The target is a DUF4738 domain-containing protein from Flavobacteriaceae.

Target sequence: MKNFLGVLFVIAVVCFSCDGRQTKKESLQKAVSEFNLKAVPIPTITHSPEAYTEIVTDTLIANIVKVHIKNYTLKDAQILVPTSVPGRQHYQRVFESEILITTATKNILHTHISAQHFRAIDSDPFWDHATLQHTWVNQELSSLEDITLDISFMNPLTSAFKLYRMSINAQGQQTLTRIEERS

Starting binder sequence: MSEIDRNFLAYLFRRFRQFRRARNFKTSVRFRHELPDGNSIYFYADFDGDDDDDYDSIRRFIAEFRRRR

The predicted pose of the binder on its target:
């Protein structure tokens, strides 16, 4: 049910960006142009996030296994996102993930997650403009013997997403599965 | 413009709610956002399984991020 509402929102935004928005877009563009002739300049290039951003999650499982996940923006990789205002360019910064799983005496896994790597295993056009959304520990499926991570990617042009699940055993062997969000 | 950032962070923190269900899991979250002047915005939150504290920690984190954006 909840995903159904999210899907409807995405579809509605795409539909409004097509034809109906062109006429309203022209009216808005004219008003903005007249405002710019009379007011301070409006920024033409923006980013989301505006600068380097990182989110680090440290999860300690049963006081024994530590899962360290760093999700961070790349310096020089970004995705041009369509806007309704001509002359403006908006960019989504690309995120990637660094994962370190340890115990007090052992490094179980040190790996890196990127949309670029996942593009090699999936030929879908989704990957032409995709970024990591985030990586997190799935606590319901995780144990000391089998650590499970959920990995989400997003295409900001279509607002579509892809979900993967990575299972890691105590020896650092990993299995990757695509999770289907809809039928 | 910043709507994508807010929605992205809100989505992430909705996922963090699941951390409150398992007593054998202790999770901390650190956020860093660099500013053009070379300083950074920092946020830190611990999730220890107390539902009210976990929810308030997420709300404070989102609110502080919005204030700086």
């Amino acid at each position: 049910m909840k995903n159904f509402l999210g899907v409807l929102f995405v579809i509605a935004v795409v539909c409004f960006s097509c034809d109906g928005r062109q006429t309203k877009k022209e009216s808005l563009q004219k008003a903005v142009s007249e405002f710019n002739l009379k007011a301070v300049p409006i920024p033409t290039i923006t980013h989301s996030p505006e600068a380097y951003t990182e989110i680090v999650t440290d999860t300690l499982i049963a006081n024994i296994v530590k899962v360290h996940i760093k999700n961070y923006t790349l310096k020089d990789a970004q995705i041009l996102v369509p806007t309704s205002v001509p002359g403006r360019q908006h960019y989504q910064r690309v995120f990637e993930s660094e994962i370190l799983i340890t115990t007090a005496t052992k490094n179980i896994l040190h790996t890196h997650i990127s949309a670029q790597h996942f593009r090699a295993i999936d030929s879908d056009p989704f990957w032409d403009h995709a970024t990591l959304q985030h990586t997190w520990v799935n606590q319901e499926l995780s144990s000391l013997e089998d650590i499970t991570l959920d990995i989400s990617f997003m295409n900001p042009l279509t607002s579509a997403f892809k979900l993967y699940r990575m299972s890691i055993n105590a020896q650092g062997q990993q299995t990757l599965t695509r999770i289907e969000e809809r039928s | 413009m910043s709507e994508i950032d807010r929605n992205f962070l809100a989505y992430l923190f909705r996922r963090f709610r699941q951390f409150r269900r398992a007593r054998n899991f202790k999770t901390s979250v650190r956020f860093r956002h660099e500013l053009p002047d070379g300083n950074s915005i920092y946020f830190y939150a611990d999730f220890d399984g107390d539902d009210d504290d976990d929810y308030d920690s997420i709300r404070r984190f989102i609110a502080e991020f919005r204030r700086r954006r």

None of these binders was made or tested, so every structure and binding effect described here is a prediction.

The first mutant combined Leu12→Arg in the binder's first helix with Phe25→Pro and Lys26→Gln in its first strand, and was predicted to bind worse. Originally, Phe25 lay against the target's Thr59, Ile61, Gln139 and Ser142, Lys26 hydrogen-bonded to target Leu60 and Asn63, and Leu12 had no lasting contact. The mutant could not be placed reliably on the target. Proline both removes the ring and restricts the backbone, making it a plausible but unproven cause.

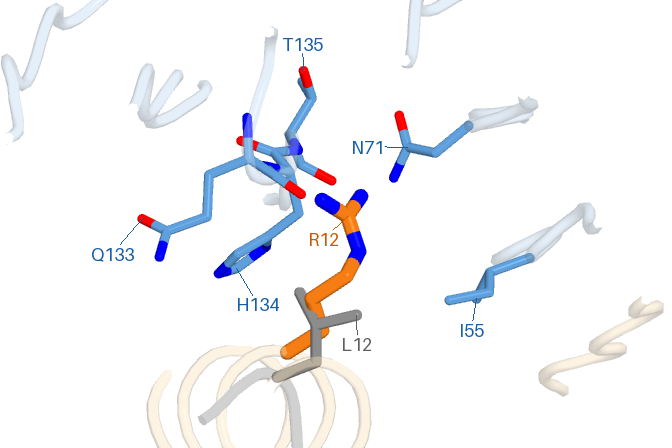
Leu12→Arg overlaid on the earlier pose near target Ile55 and His134, with the old side chain gray, the new one orange and target residues blue. These views use one predicted model apiece and draw its polar contacts as dashes; the description keeps to bonds found in a majority of the models.

Tyr11→Phe in the helix, together with Phe31→Asn in the strand, also gave worse predicted binding. Tyr11 had rested on the target's Gln133 and His134, and Phe31 on its Thr53. No dependable pose emerged, though exchanging a ring for a small polar group that favors strands poorly was the more drastic change.

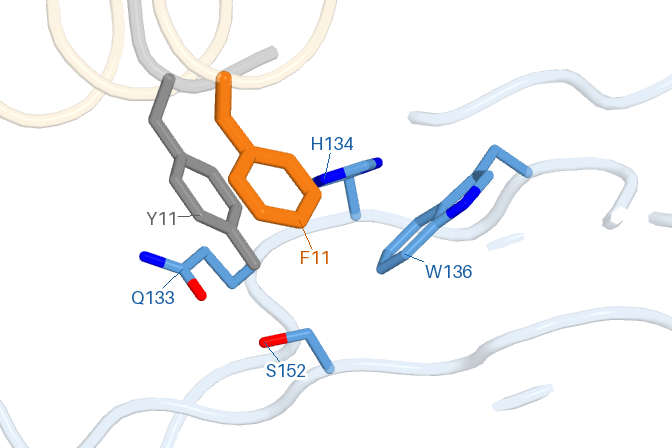
Tyr11→Phe overlaid on the earlier pose near target Gln133, His134 and Trp136.

A mutant carrying Phe8→Met and Phe19→Ile in the helix and Val29→Asp in the strand was predicted to bind worse. Phe8 had no persistent contact, Phe19 grazed target Gln139, and Val29 brushed the target's strand from Ile55 to Thr57. The new binding geometry was uncertain. Aspartate may have been costly because it is a weak strand former and its charge resists burial.

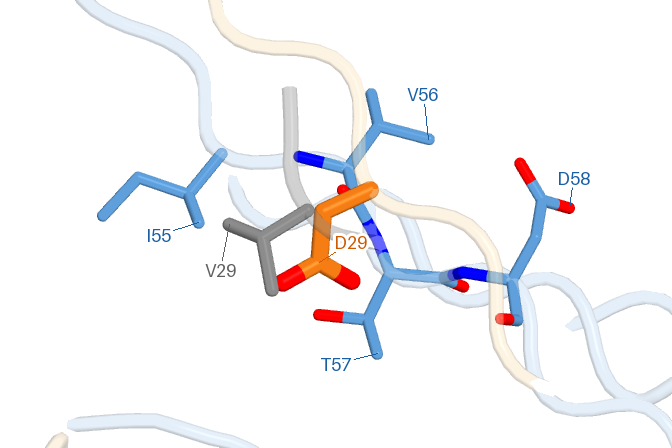
Val29→Asp overlaid on the earlier pose beside target Ile55 through Asp58.

Phe16→Asn and Phe19→Arg in the helix, with Phe25→Ile, left predicted binding about the same. The binder adopted a different pose, in which Arg19 formed a salt bridge with target Glu140. Ile25 kept target Ile61 and Gln139 but lost Thr59 and Ser142, while position 16 stayed out of contact. The new charge pair may have offset the reduced packing.

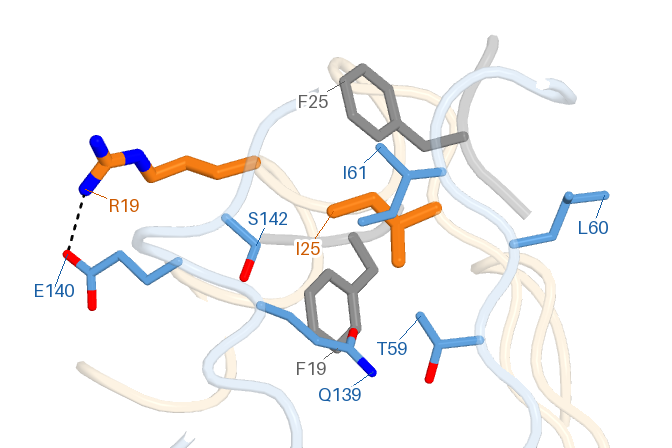
Phe25→Ile and Phe19→Arg near target Ile61, Gln139 and Glu140, with the old binder overlaid on the new pose.

Asp5→Thr near the binder's N-terminus, with Val29→Pro, Arg32→Ser and His33→Phe in the strand, was predicted to bind far worse. Asp5 had only skimmed target Ser48 and Pro49, but Arg32 had a salt bridge to target Glu54 and His33 a hydrogen bond to Thr53. No convincing complex was found. The new side chains could supply neither interaction, and proline, which lacks a backbone NH, probably disturbed the strand.

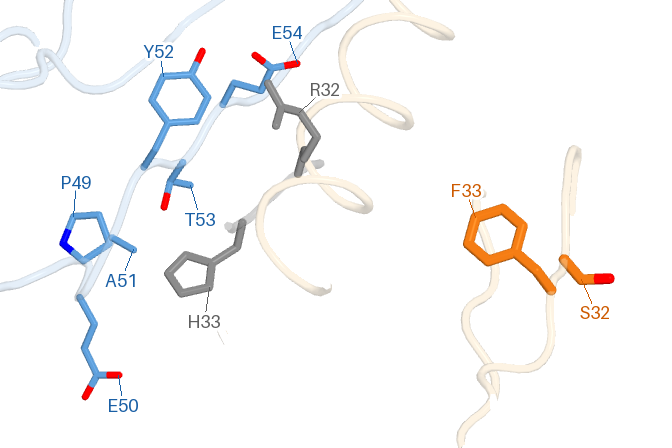
His33→Phe and Arg32→Ser overlaid on the earlier pose along target Pro49 through Glu54.

Pairing Leu12→Phe with Phe31→Asn led to worse predicted binding. Leu12 had no regular target partner, whereas Phe31 had covered target Thr53, and again the pose was unresolved. Asn31 had now fared poorly alongside different mutations, suggesting that this position needed a nonpolar side chain.

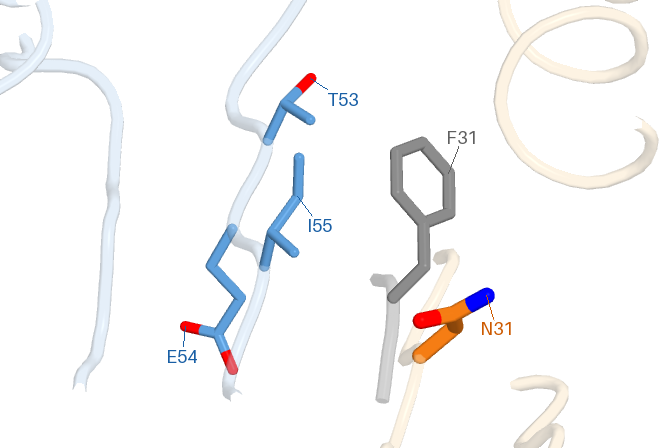
Phe31→Asn overlaid on the earlier pose beside target Thr53, Glu54 and Ile55.

With Ile4→Leu in the N-terminal loop and Phe19→Ser, predicted binding was essentially unchanged. Neither residue at position 4 engaged the target steadily, and Ser19 grazed target Gln139 as the ring had. A shift in pose brought binder Val29 onto target Thr57 and broke Lys26's hydrogen bond to target Asn63. The ring at position 19 seemed dispensable.

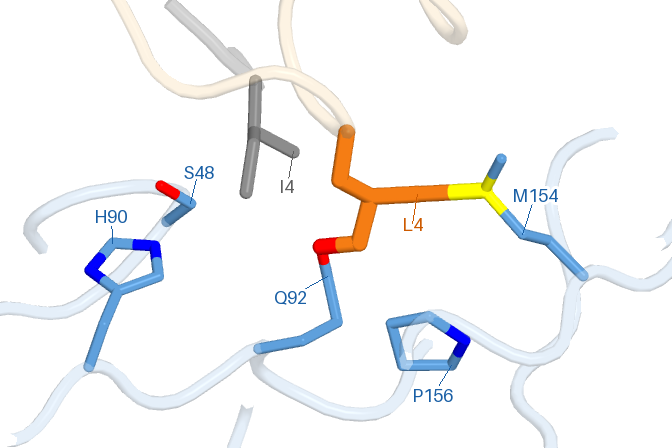
Ile4→Leu with target Ser48, His90, Gln92, Met154 and Pro156.

Ser28→Lys in the strand and Tyr55→Arg in the binder's second helix were predicted to improve binding, and this mutant replaced the start as the best design so far. Lys28 retained serine's backbone hydrogen bond to target Asp58, and binder position 55 remained out of contact. The pose moved, separating Lys26 from target Asn63. These contacts did not explain the gain, although added positive charge might suit the acidic target strand.

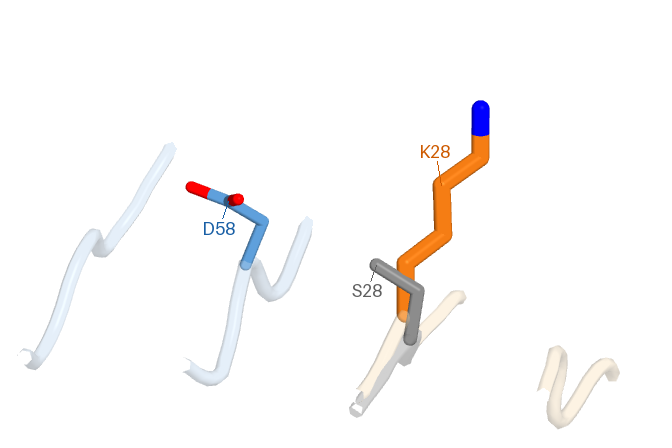
Ser28→Lys beside target Asp58.

On that background, Phe8→Leu, Arg14→Met and Phe19→Ser in the first helix, plus Phe31→Val, were predicted to bind better and were all kept. Phe8's light touch on target Ile55 and Phe19's packing on target Trp136 disappeared, and position 14 had no stable contact either way. Val31 held target Ile55 but gave up Thr53. As the binder shifted, Phe25 reached target Val137 and Thr27 lost its hydrogen bond to target Gln139. Valine is nonpolar and favors strands, which may be why it was accommodated where asparagine was not, but no single mutation could be credited.

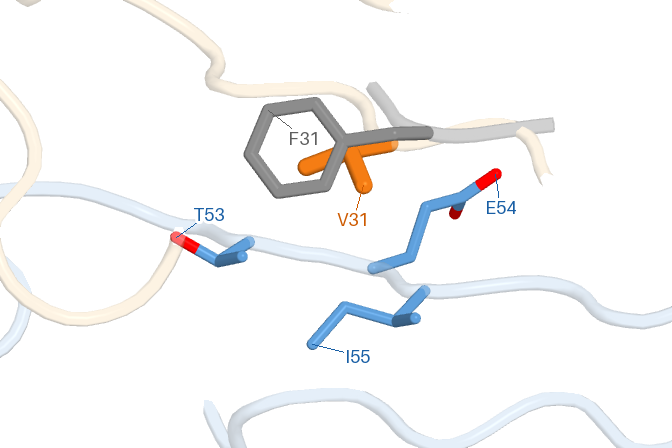
Phe31→Val beside target Thr53 and Ile55, with the old binder overlaid on the new pose.

Met1→Arg at the N-terminus, Arg20→Ala in the helix and Phe25→Leu made predicted binding worse than in the best design so far. Arg1 gained only a glancing contact with target Glu50, and Ala20 lost arginine's slight contact with Glu140. Leu25 kept target Thr59, Ile61 and Gln139 but no longer reached Val137 or Ser142. Binder Ala22 settled on target Gln139, yet this apparently did not compensate for the smaller side chains.

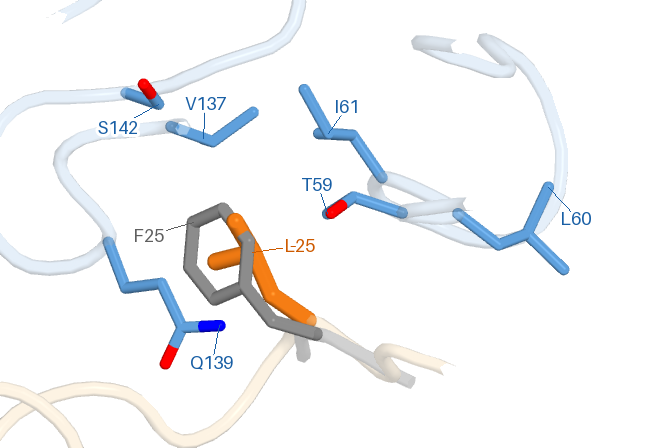
Phe25→Leu among target Thr59, Ile61, Val137, Gln139 and Ser142.

The mutant with Tyr11→Phe, Lys26→Ser and His33→Gln was predicted to bind better and became the best design so far. Tyr11 had by then been resting on target Trp136, whereas Phe11 lay on Thr57 and His134, a more enclosed spot that may suit a ring without a hydroxyl. Ser26 preserved the backbone bond to target Leu60, and Gln33 preserved both the hydrogen bond and the packing with target Thr53.

In the adjusted pose, binder Asn7 and Arg15 gained hydrogen bonds to target His134 and Val137, respectively, and Asn24 packed on target Ala62, while Phe25 left target Thr59 and Val137. The return of Tyr11→Phe also strengthened the suspicion that Asn31 had caused the earlier setback.

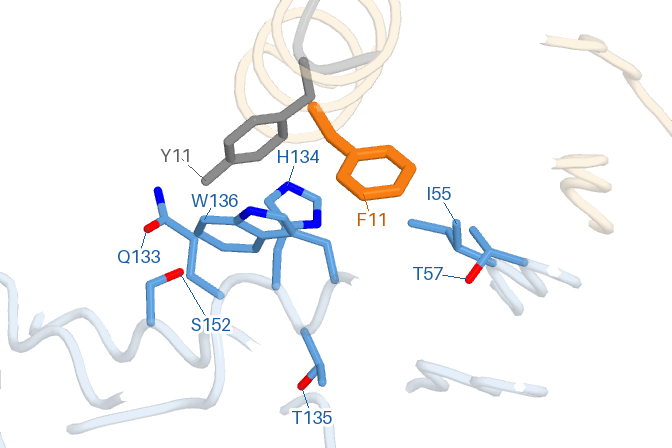
Tyr11→Phe among target Ile55, Thr57, His134 and Trp136.

Gln18→Asn, alone in the first helix, was predicted to bind far worse. Gln18 had lightly touched the target from Trp136 to Gln139, but asparagine, one methylene shorter, made no lasting contact. The pose shifted, and binder Arg15 lost its hydrogen bonds to target Val137 and Gln139. Glutamine's reach apparently helped seat the helix, despite its modest contacts.

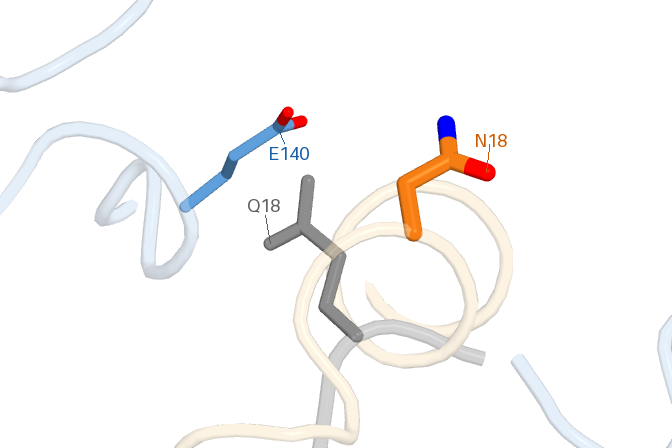
Gln18→Asn near target Glu140, with the old binder overlaid on the new pose.

Asn7→Arg and Met14→Arg in the helix, with Gln33→Tyr, produced worse predicted binding. Asn7 had hydrogen-bonded to target Gln133 and His134 and packed on Met154, while Arg7 merely brushed Gln133. Met14's packing on target Trp136 dwindled to a graze with arginine. Tyr33 abandoned target Thr53 for the target's Phe4. Each replacement gave up an established interaction, so any of them could have contributed.

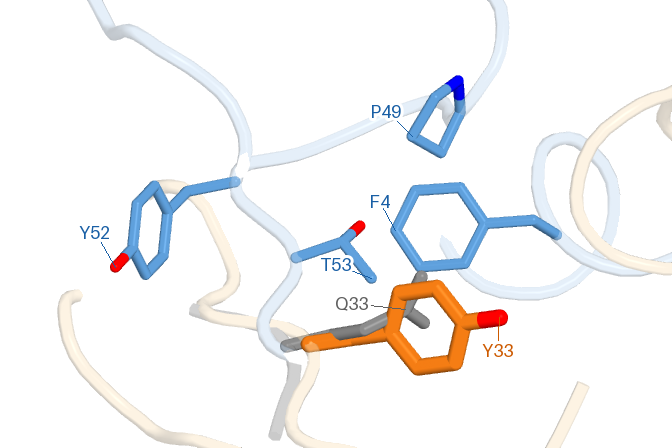
Gln33→Tyr with target Phe4, Pro49, Tyr52 and Thr53.

Combining Leu9→Ile in the helix, Ser26→Arg and Arg32→Val in the first strand, and Phe47→Leu in the second made predicted binding far worse. Binder positions 9 and 47 stayed clear of the target, and Arg26 kept the backbone bond to target Leu60. Val32 retained backbone bonding and packing with target Glu54 but could not form the salt bridge. Binder Arg30 gained packing on target Val56, while Arg15 lost its bonds to target Val137 and Gln139. The missing charge pair was a likely contributor, though changes within the binder's fold may also have mattered.

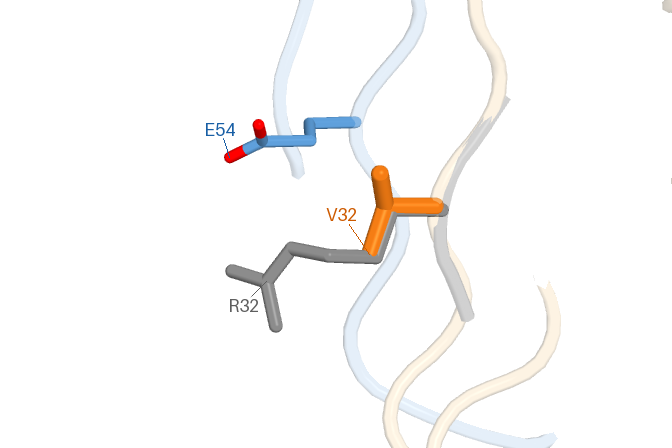
Arg32→Val beside target Glu54, with the old binder overlaid on the new pose.

Arg21→Glu in the helix, with Lys28→Phe, Arg30→His and Arg32→Asn along the strand, was likewise predicted to bind far worse. Backbone bonds to target Asp58, Val56 and Glu54 survived, but the salt bridges from Arg30 and Arg32 to Glu54 vanished. Where Arg21 had skimmed target Glu140, Glu21 pressed a like charge against it. Binder Phe11 and Arg15 gained packing on target Ile55 and Trp136, and Asn7 lost its bond to target His134. Stripping positive charge from beside these acidic residues probably outweighed the added packing.

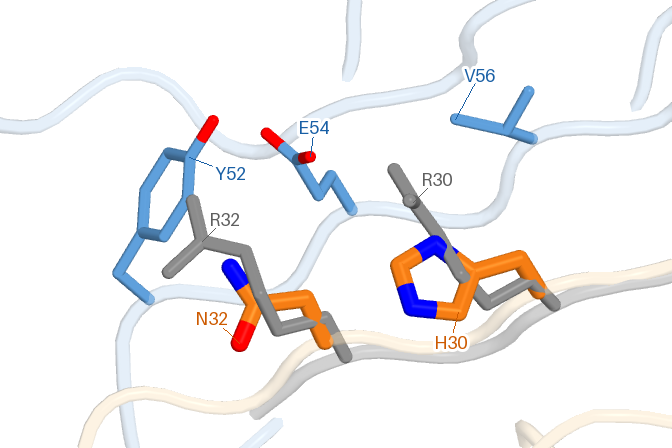
Arg32→Asn and Arg30→His beside target Tyr52, Glu54 and Val56.

The single helix mutation Arg15→Met was predicted to bind better and was kept. Arg15 had hydrogen-bonded to the target's Val137 backbone and to Gln139, whereas Met15 only brushed Trp136 and Gln139. Binder Gln18 now bonded to the backbone of both Val137 and Gln139 and packed on the latter. Methionine may have freed this site for a neutral side chain that is cheaper to strip of water. Arginine's own hydrogen bonds were evidently replaceable.

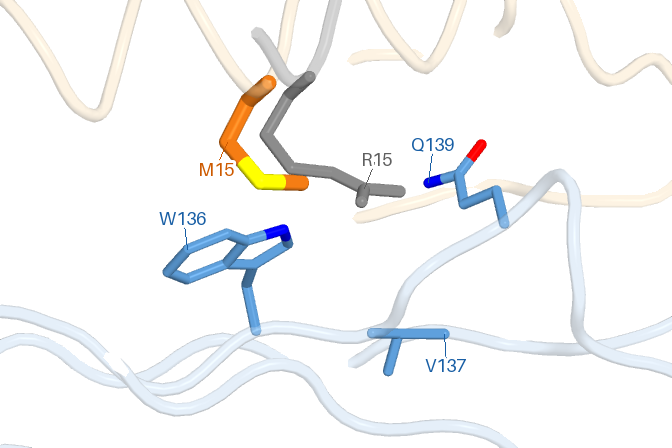
Arg15→Met near target Trp136, Val137 and Gln139.

That mutant was the best overall, with a confidently modelled interface and far better predicted binding than the start. It carried Phe8→Leu, Tyr11→Phe, Arg14→Met, Arg15→Met, Phe19→Ser, Lys26→Ser, Ser28→Lys, Phe31→Val, His33→Gln and Tyr55→Arg.

Final binder sequence: MSEIDRNLLAFLFMMFRQSRRARNFSTKVRVRQELPDGNSIYFYADFDGDDDDDRDSIRRFIAEFRRRR

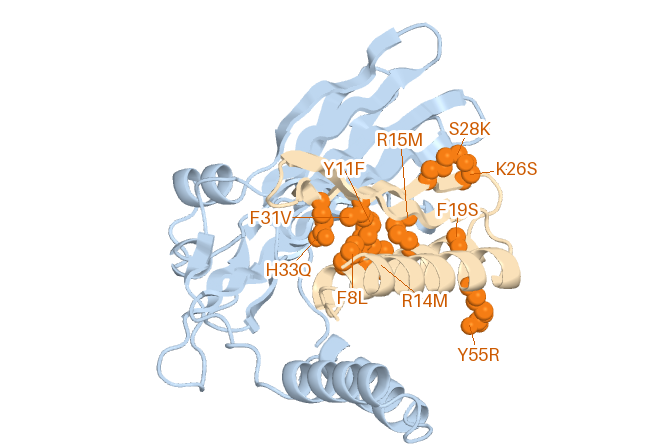
The final complex, with the target pale blue, the binder pale orange and side chains that differ from the start shown as orange spheres.

The predictions favored a binder strand that paired, through its even-numbered residues from 24 to 34, with the target backbone from Ala62 back to Tyr52. Along it, they favored a large nonpolar side chain such as Phe25 against target Ile61, valines at 29 and 31 over target Thr57 and Ile55, and a hydrogen-bonding Gln33 at target Thr53. Positive charge was preferred near the target's acidic residues, especially Arg32 at Glu54 and Arg21 at Glu140.

On the helix, the favored arrangement placed Leu8, Phe11 and Met14 over target Ile55, His134 and Trp136, with Asn7 bonding to target Gln133 and His134. The clearest evidence, from single mutations, supported a full-length glutamine at 18 to reach the target's Val137 and Gln139 backbone, and methionine over arginine at 15. Shortening Gln18 was strongly disfavored. Judging from combined mutations, the predictions also argued against proline in the strand, aspartate at 29, asparagine at 31, phenylalanine or tyrosine at 33, loss of the charge at 32, and an acidic residue facing target Glu140.